A tyrosine on a target helix, with a leucine and several arginines close by, marks the site on this AraC/XylS-type helix-turn-helix protein from Streptomyces. The binder is a helical miniprotein of 89 residues. All structures and changes in binding described here are a computational model's predictions, not experimental observations.

Target: MTEHPQPASRSRQGVIEAIRWTEDHLDQKFNVEDLAIRAHVSRKTFQRHFHAVTGSAPLEWLIARRIDLAKHLLETTNLPIRAVARRSGFHGESLFRYHWRRLMGGTPSAWRTHRSKDQQSA

Starting binder: MSLEEEIRDLLEEAMRKIGKLARLMIASGETESPDDFLQNNPLGRRFLRAIDAEDDEELDEEDKEELRRGLERLIREVEEEERRLRRRR

Predicted structure:
Amino acid sequence: MTEHPQPASRSRQGVIEAIRWTEDHLDQKFNVEDLAIRAHVSRKTFQRHFHAVTGSAPLEWLIARRIDLAKHLLETTNLPIRAVARRSGFHGESLFRYHWRRLMGGTPSAWRTHRSKDQQSA
Amino acid sequence: MSLEEEIRDLLEEAMRKIGKLARLMIASGETESPDDFLQNNPLGRRFLRAIDAEDDEELDEEDKEELRRGLERLIREVEEEERRLRRRR
Repeated sequence: MTEHPQPASRSRQGVIEAIRWTEDHLDQKFNVEDLAIRAHVSRKTFQRHFHAVTGSAPLEWLIARRIDLAKHLLETTNLPIRAVARRSGFHGESLFRYHWRRLMGGTPSAWRTHRSKDQQSA
Repeated sequence: MSLEEEIRDLLEEAMRKIGKLARLMIASGETESPDDFLQNNPLGRRFLRAIDAEDDEELDEEDKEELRRGLERLIREVEEEERRLRRRR
């Protein structure tokens, strides 16, 4: 916090900047430790400030953002599921499907098919 | 209840059971994370294969029935492993 130092801490500003960075780099390989390093704080401090800013644990938040990117890719491309998983930052299509099922229910292929039908029928 | 709905319900049950086993394995120090368990434990890998198979749009009814039976076996094996770990004192 260089322009508005009160009441913000340097730690909190670093976390906010890491969150902004994440939104532009979801397709890249990184984890929660990498984000804490980017914010110049310990993992424990990162988790605390991250929860205060977002209401979520960092790992669950990151997975949710990657699923949101995958939804966009499924809607706007014809990429196969393995490519959607890779470009969303998942380490493989099996883990992508696992987290998709956990957060969205069902399968990515069924969701893409249902989306196509909804867009056609208005 | 369709076979697809039955498979979905079994996958939800398997996911809960796998999650519980993974947490026990993490607590004991045998695995580092849920994703590590899924990728490296034989039961975790079988669960991931079932997840992949559900998303296969070319599965016929025989394949779906095999998936259903495989999930039932997987759930029983996960429960047995959970009990084995609890008795390991």

The tyrosine is the target's Y98, and the binder's M15, L38 and F47 lie against it. Binder helix 1 meets the target's R101 and R102, helix 2 covers L95 and reaches H99, and helix 3 runs past S94, R97 and R101 to T107 and S109. Every replacement is in the binder, and residues named here from 81 upward are the target's. Each variant is built on the current lead and compared with it, beginning with the starting design.

The first variant, L48V with D55S, is far inferior by the score. The model cannot place it reliably, so only the old contacts can be read. L48 rests on the target's S94, while D55 forms a salt bridge with R97 and hydrogen bonds to T107 and S109. Serine gives up that charge and valine shortens the reach, and either could matter.

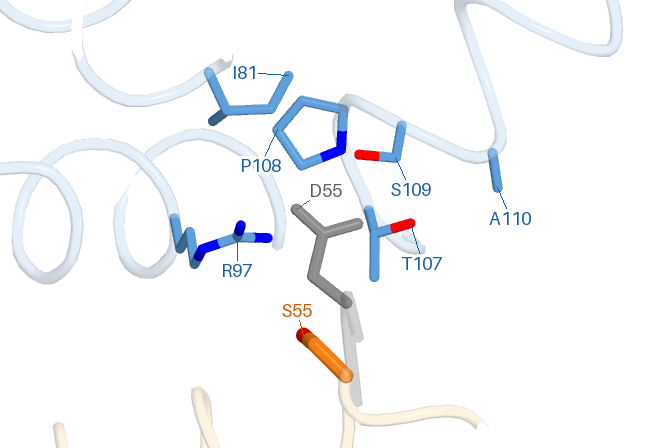
D55S is shown near the target's R97, T107 and S109, with the old side chain gray, the new one orange and target residues blue. Here and below, any dashes link polar atoms that lie close in one sampled model; the description keeps to bonds found in a majority of the models.

Combining D35V, D55T and E57Y gives what is expected to be a much weaker binder, again without a trustworthy placement. Valine cannot make D35's hydrogen bond to the target's H99, threonine lacks D55's charge, and tyrosine puts a ring where E57 meets S109. Lost polar pairing is a plausible cause.

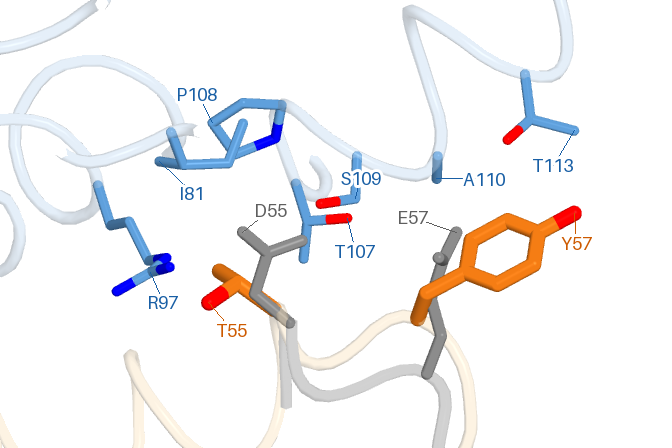
D55T and E57Y are laid onto the earlier design's pose, near the target's R97, T107, S109 and T113.

With D35W, Q39V and E54Q, the design is far inferior by the score, and its position is uncertain. D35 and Q39 both lie against the target's L95, and E54 forms a salt bridge with R101. Glutamine keeps the size of E54 but not its charge, and tryptophan may crowd helix 2.

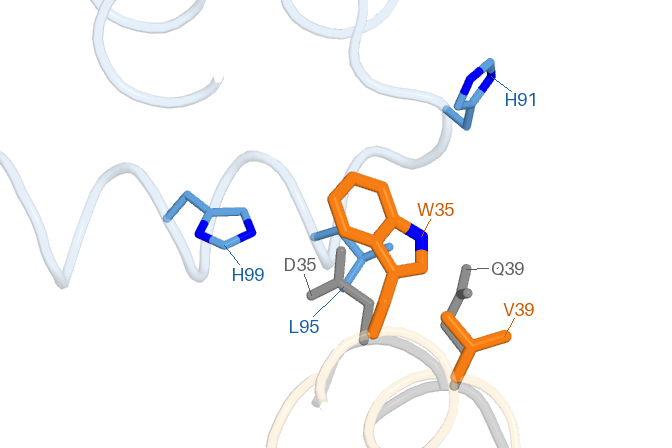
D35W and Q39V appear with the target's H91, L95 and H99.

L11R, E12G and E54R together are expected to weaken binding greatly. No dependable complex emerges, but all three original residues contact the target's R101, the glutamates through salt bridges. Removing those acids and adding arginines probably turns attraction into repulsion.

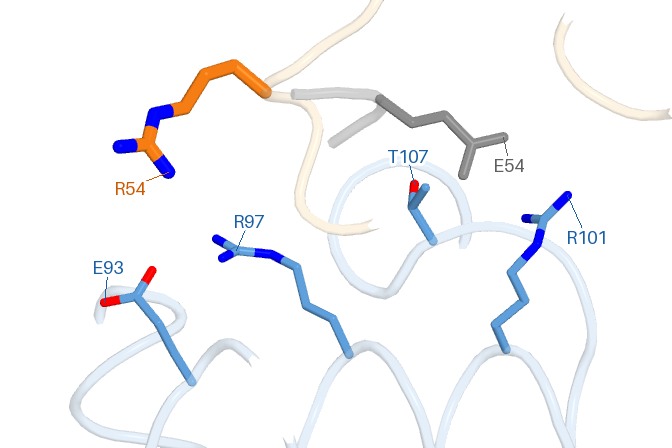
E54R is overlaid on the earlier design's pose beside the target's R97, R101 and T107.

The variant carrying G19Q and P34E is superior by the score. Neither the glycine nor the proline has a lasting contact with the target, whereas Q19 and E34 both hydrogen-bond to Y98, and E34 also lies against it. A tyrosine offers a polar hydroxyl as well as a ring, and the gain likely comes from giving it polar partners, though the two contributions cannot be separated. Both replacements are carried forward in the current lead.

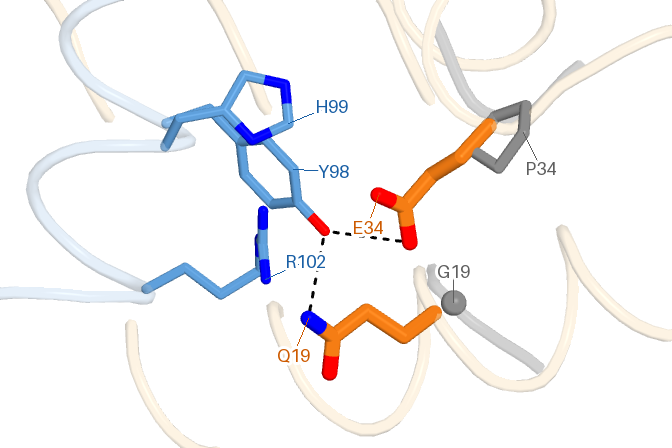
P34E and G19Q are drawn with the target's Y98, H99 and R102.

L48M, E54A and E57T make the design far inferior by the score. M48 extends from the target's S94 to L95 and Y98, but A54 only grazes R101, and T57 loses an already faint contact. D55 picks up a salt bridge to R101, while the binder's I51 and D52 let go of R97. The extra nonpolar contact apparently cannot pay for a looser hold on the arginines.

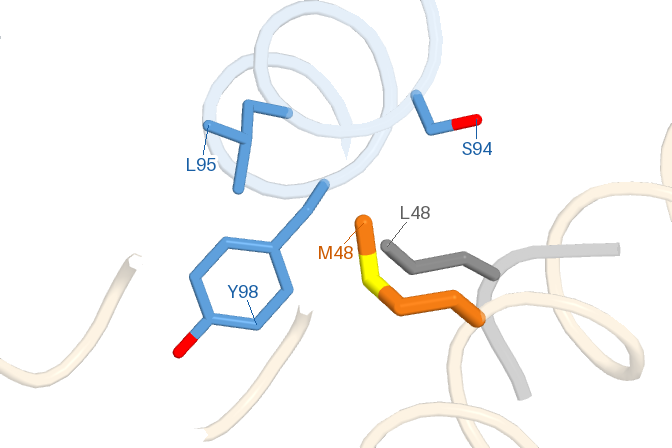
L48M is seen beside the target's S94, L95 and Y98.

A much weaker binder is expected from E54Y with D55W, a variant the model cannot dock with confidence. The original acids pair with the target's R101 and R97. Aromatic rings can stack on arginine, but here they seem a poor substitute for charge and for D55's hydrogen bonds.

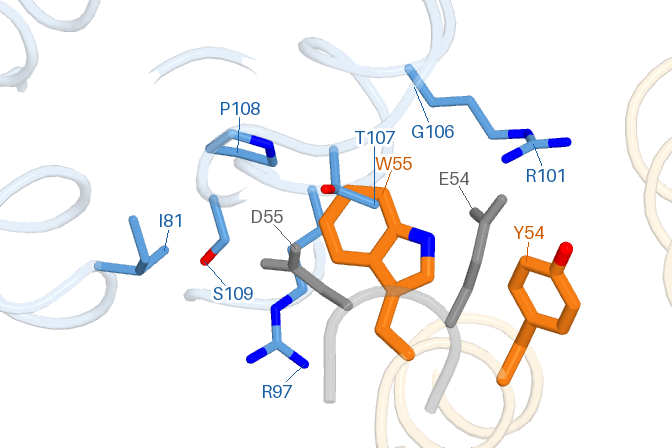
D55W and E54Y are shown with the target's R97, R101, T107 and S109.

Q39E, D52E and D55N look conservative, yet the variant is far inferior by the score. E39 still touches the target's L95. E52 keeps the hydrogen bond to S94 but loses the salt bridge to R97, and N55 hydrogen-bonds to R97 instead of T107 and S109. R97 is left without its acidic partners, which suggests that both charge and length matter on helix 3.

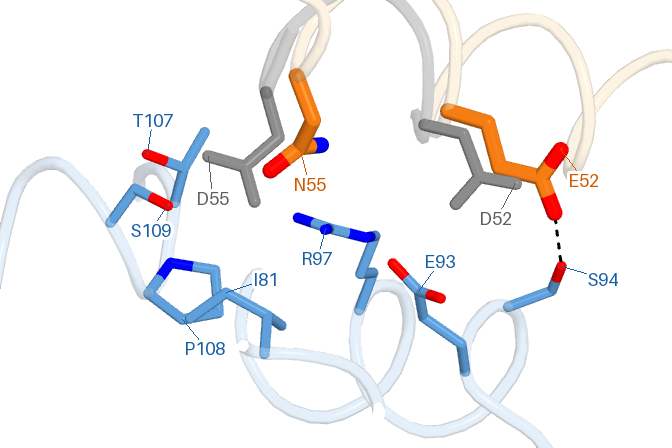
D55N and D52E appear near the target's S94, R97, T107 and S109.

Pairing E12K with F47W is expected to give a weaker binder. W47 keeps the contact with the target's Y98 and adds R101, while the binder's M15 gains R102 and I51 gains Y98. K12, however, has no stable contact in place of the salt bridge to R101. The charge reversal may outweigh the added packing, although the tryptophan could share the blame.

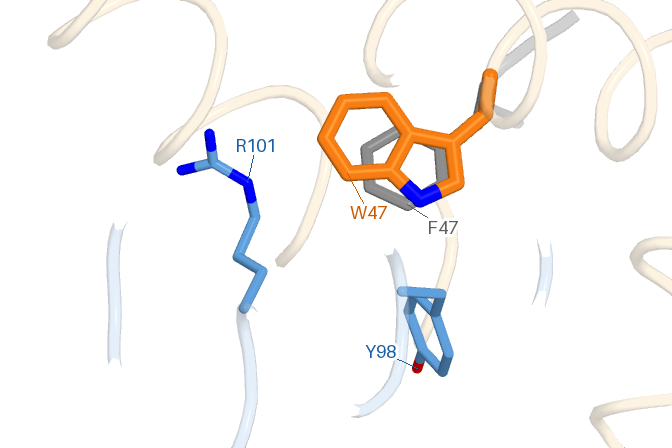
F47W is drawn next to the target's Y98 and R101.

The combination of M15Q, Q19H and D55F is far inferior by the score. Q15 hydrogen-bonds to the target's Y98, while H19 gives up that bond and leans on R102. F55 contacts I81 and R97 but has none of the aspartate's polar interactions, and the binder's E12 also loses its salt bridge. The stripped network at position 55 is the likeliest cost.

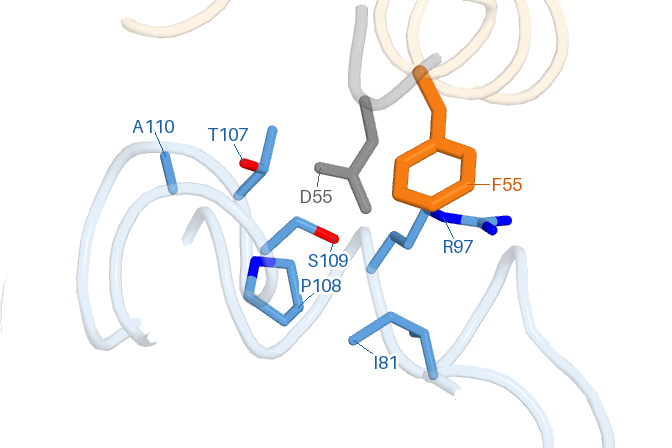
D55F is shown among the target's I81, R97, T107 and S109.

For L48G, D55E and E57Y, the expectation is a much weaker binder. E55 preserves the salt bridge to the target's R97 and hydrogen bonding to S109, though not to T107. G48 hardly reaches S94, and Y57 finds no regular partner. With so much retained at 55, the glycine is a suspect, since it removes a nonpolar side chain and tends to destabilize helices.

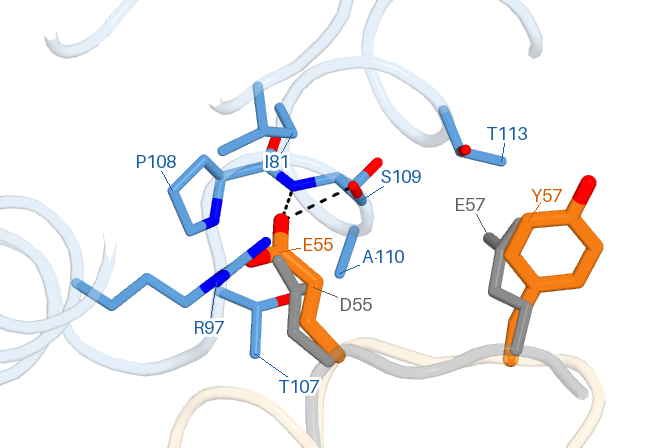
D55E and E57Y are seen with the target's R97, T107, S109 and T113.

R8A, L11M and R68I yield what is expected to be a stronger binder. M11 lies against the target's R101 as leucine did, A8 only brushes it as arginine did, and I68 stays out of the interface. The binder's M15 gains R102 and I51 gains Y98, but both contacts also appear in inferior variants, so they explain little. Removing positive charge near an arginine-rich site may help. All three replacements join Q19 and E34 in the current lead.

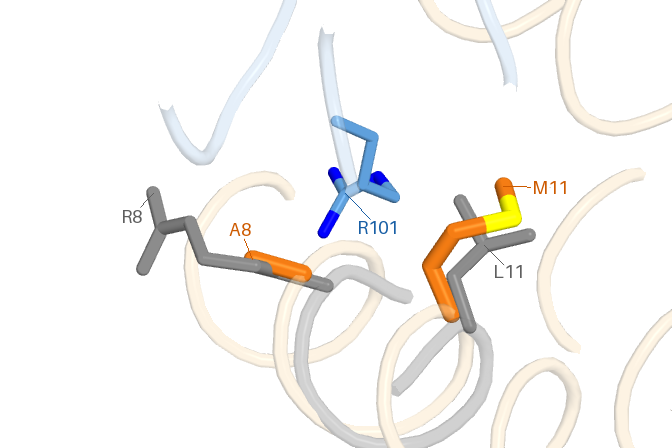
L11M and R8A are drawn beside the target's R101.

Q19Y with I51M is inferior by the score. M51 adds the target's R101 to its contacts with R97 and Y98, but Y19 loses the hydrogen bond to Y98 and gains nothing lasting. The binder's M15 also leaves R102, and D52 sits close to the like-charged E93. The result is consistent with a useful role for Q19, without isolating it.

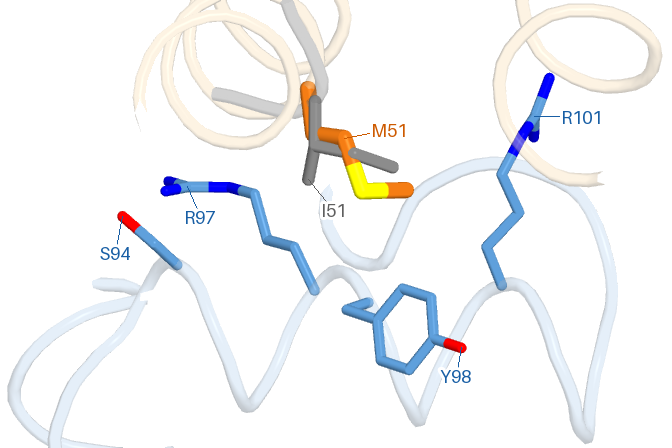
I51M is shown with the target's S94, R97, Y98 and R101.

Exchanging acids through D35E and E54D leaves the design about level by the score. E35 still touches the target's L95 and hydrogen-bonds to H99, and D54 keeps the salt bridge to R101, though it no longer reaches T107. The binder's E12 loses its salt bridge, and L48 and I51 lose some packing, at no evident net cost. Length seems negotiable at 35 and 54 when the charge stays. The current lead is unchanged.

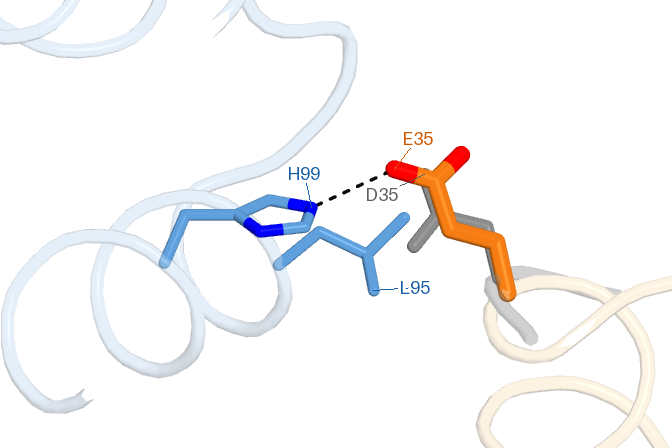
D35E appears beside the target's L95 and H99.

E12L and E54Y are together expected to make a much weaker binder. Both salt bridges to the target's R101 go, with L12 out of contact and Y54 merely resting on the arginine. D55 pairs with R101 but loses its hydrogen bonds to T107 and S109. The damage thus appears to spread to an unchanged neighbor.

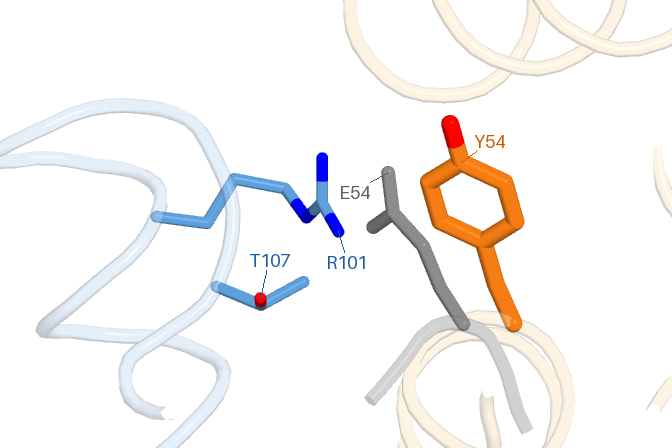
E54Y is drawn with the target's R101 and T107.

The variant with M15E, Q39Y and I51V is inferior by the score. E15 forms a salt bridge with the target's R101, but E12 loses its own, and the methionine's packing against Y98, R101 and R102 disappears. Y39 still meets L95, while the shorter V51 keeps R97 and loses Y98. The variant seems to uncover the tyrosine for no net gain in charge pairing.

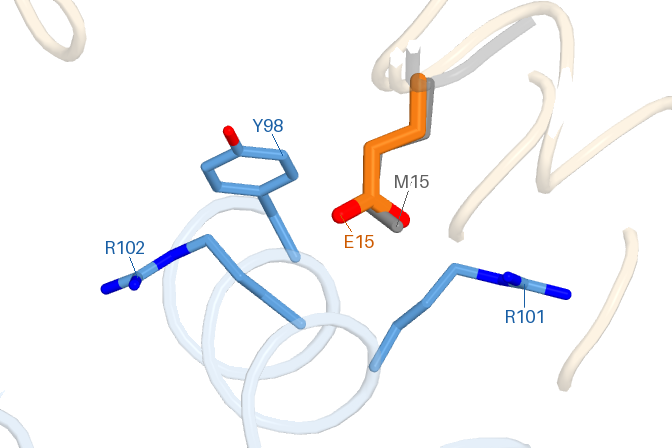
M15E is shown near the target's Y98, R101 and R102.

The best design overall carries R8A, L11M, G19Q, P34E and R68I. It has a confidently modelled interface and is expected to be a much stronger binder than the starting design.

Final binder: MSLEEEIADLMEEAMRKIQKLARLMIASGETESEDDFLQNNPLGRRFLRAIDAEDDEELDEEDKEELIRGLERLIREVEEEERRLRRRR

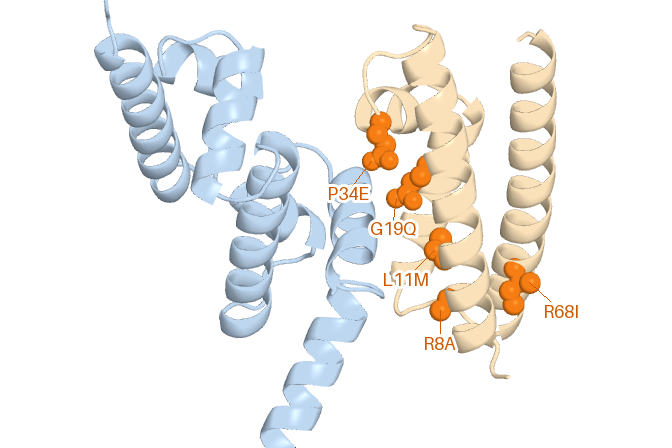
The final complex has the target in pale blue, the binder in pale orange and the side chains that differ from the start as orange spheres.

The predictions favor a binder that surrounds the target's Y98 with nonpolar side chains, here M15, L38, F47 and I51, and offers it hydrogen bonds from Q19 and E34. Leucine at 48 covers S94 and L95, methionine at 11 lies along R101, and either acid at 35 can reach H99.

They also favor acids facing the target's arginines: D52 and D55 for R97, and E12 with glutamate or aspartate at 54 for R101. Aspartate at 55 also ties in T107 and S109, and every variant that replaces it, or removes the charge at 54, is far inferior by the score. Since replacements always come in groups, these preferences are inferred from patterns. The changes to avoid, on these predictions, are positive charge near R101, aromatic or neutral residues in place of the helix 3 acids, and trimming the nonpolar side chains around Y98 and S94.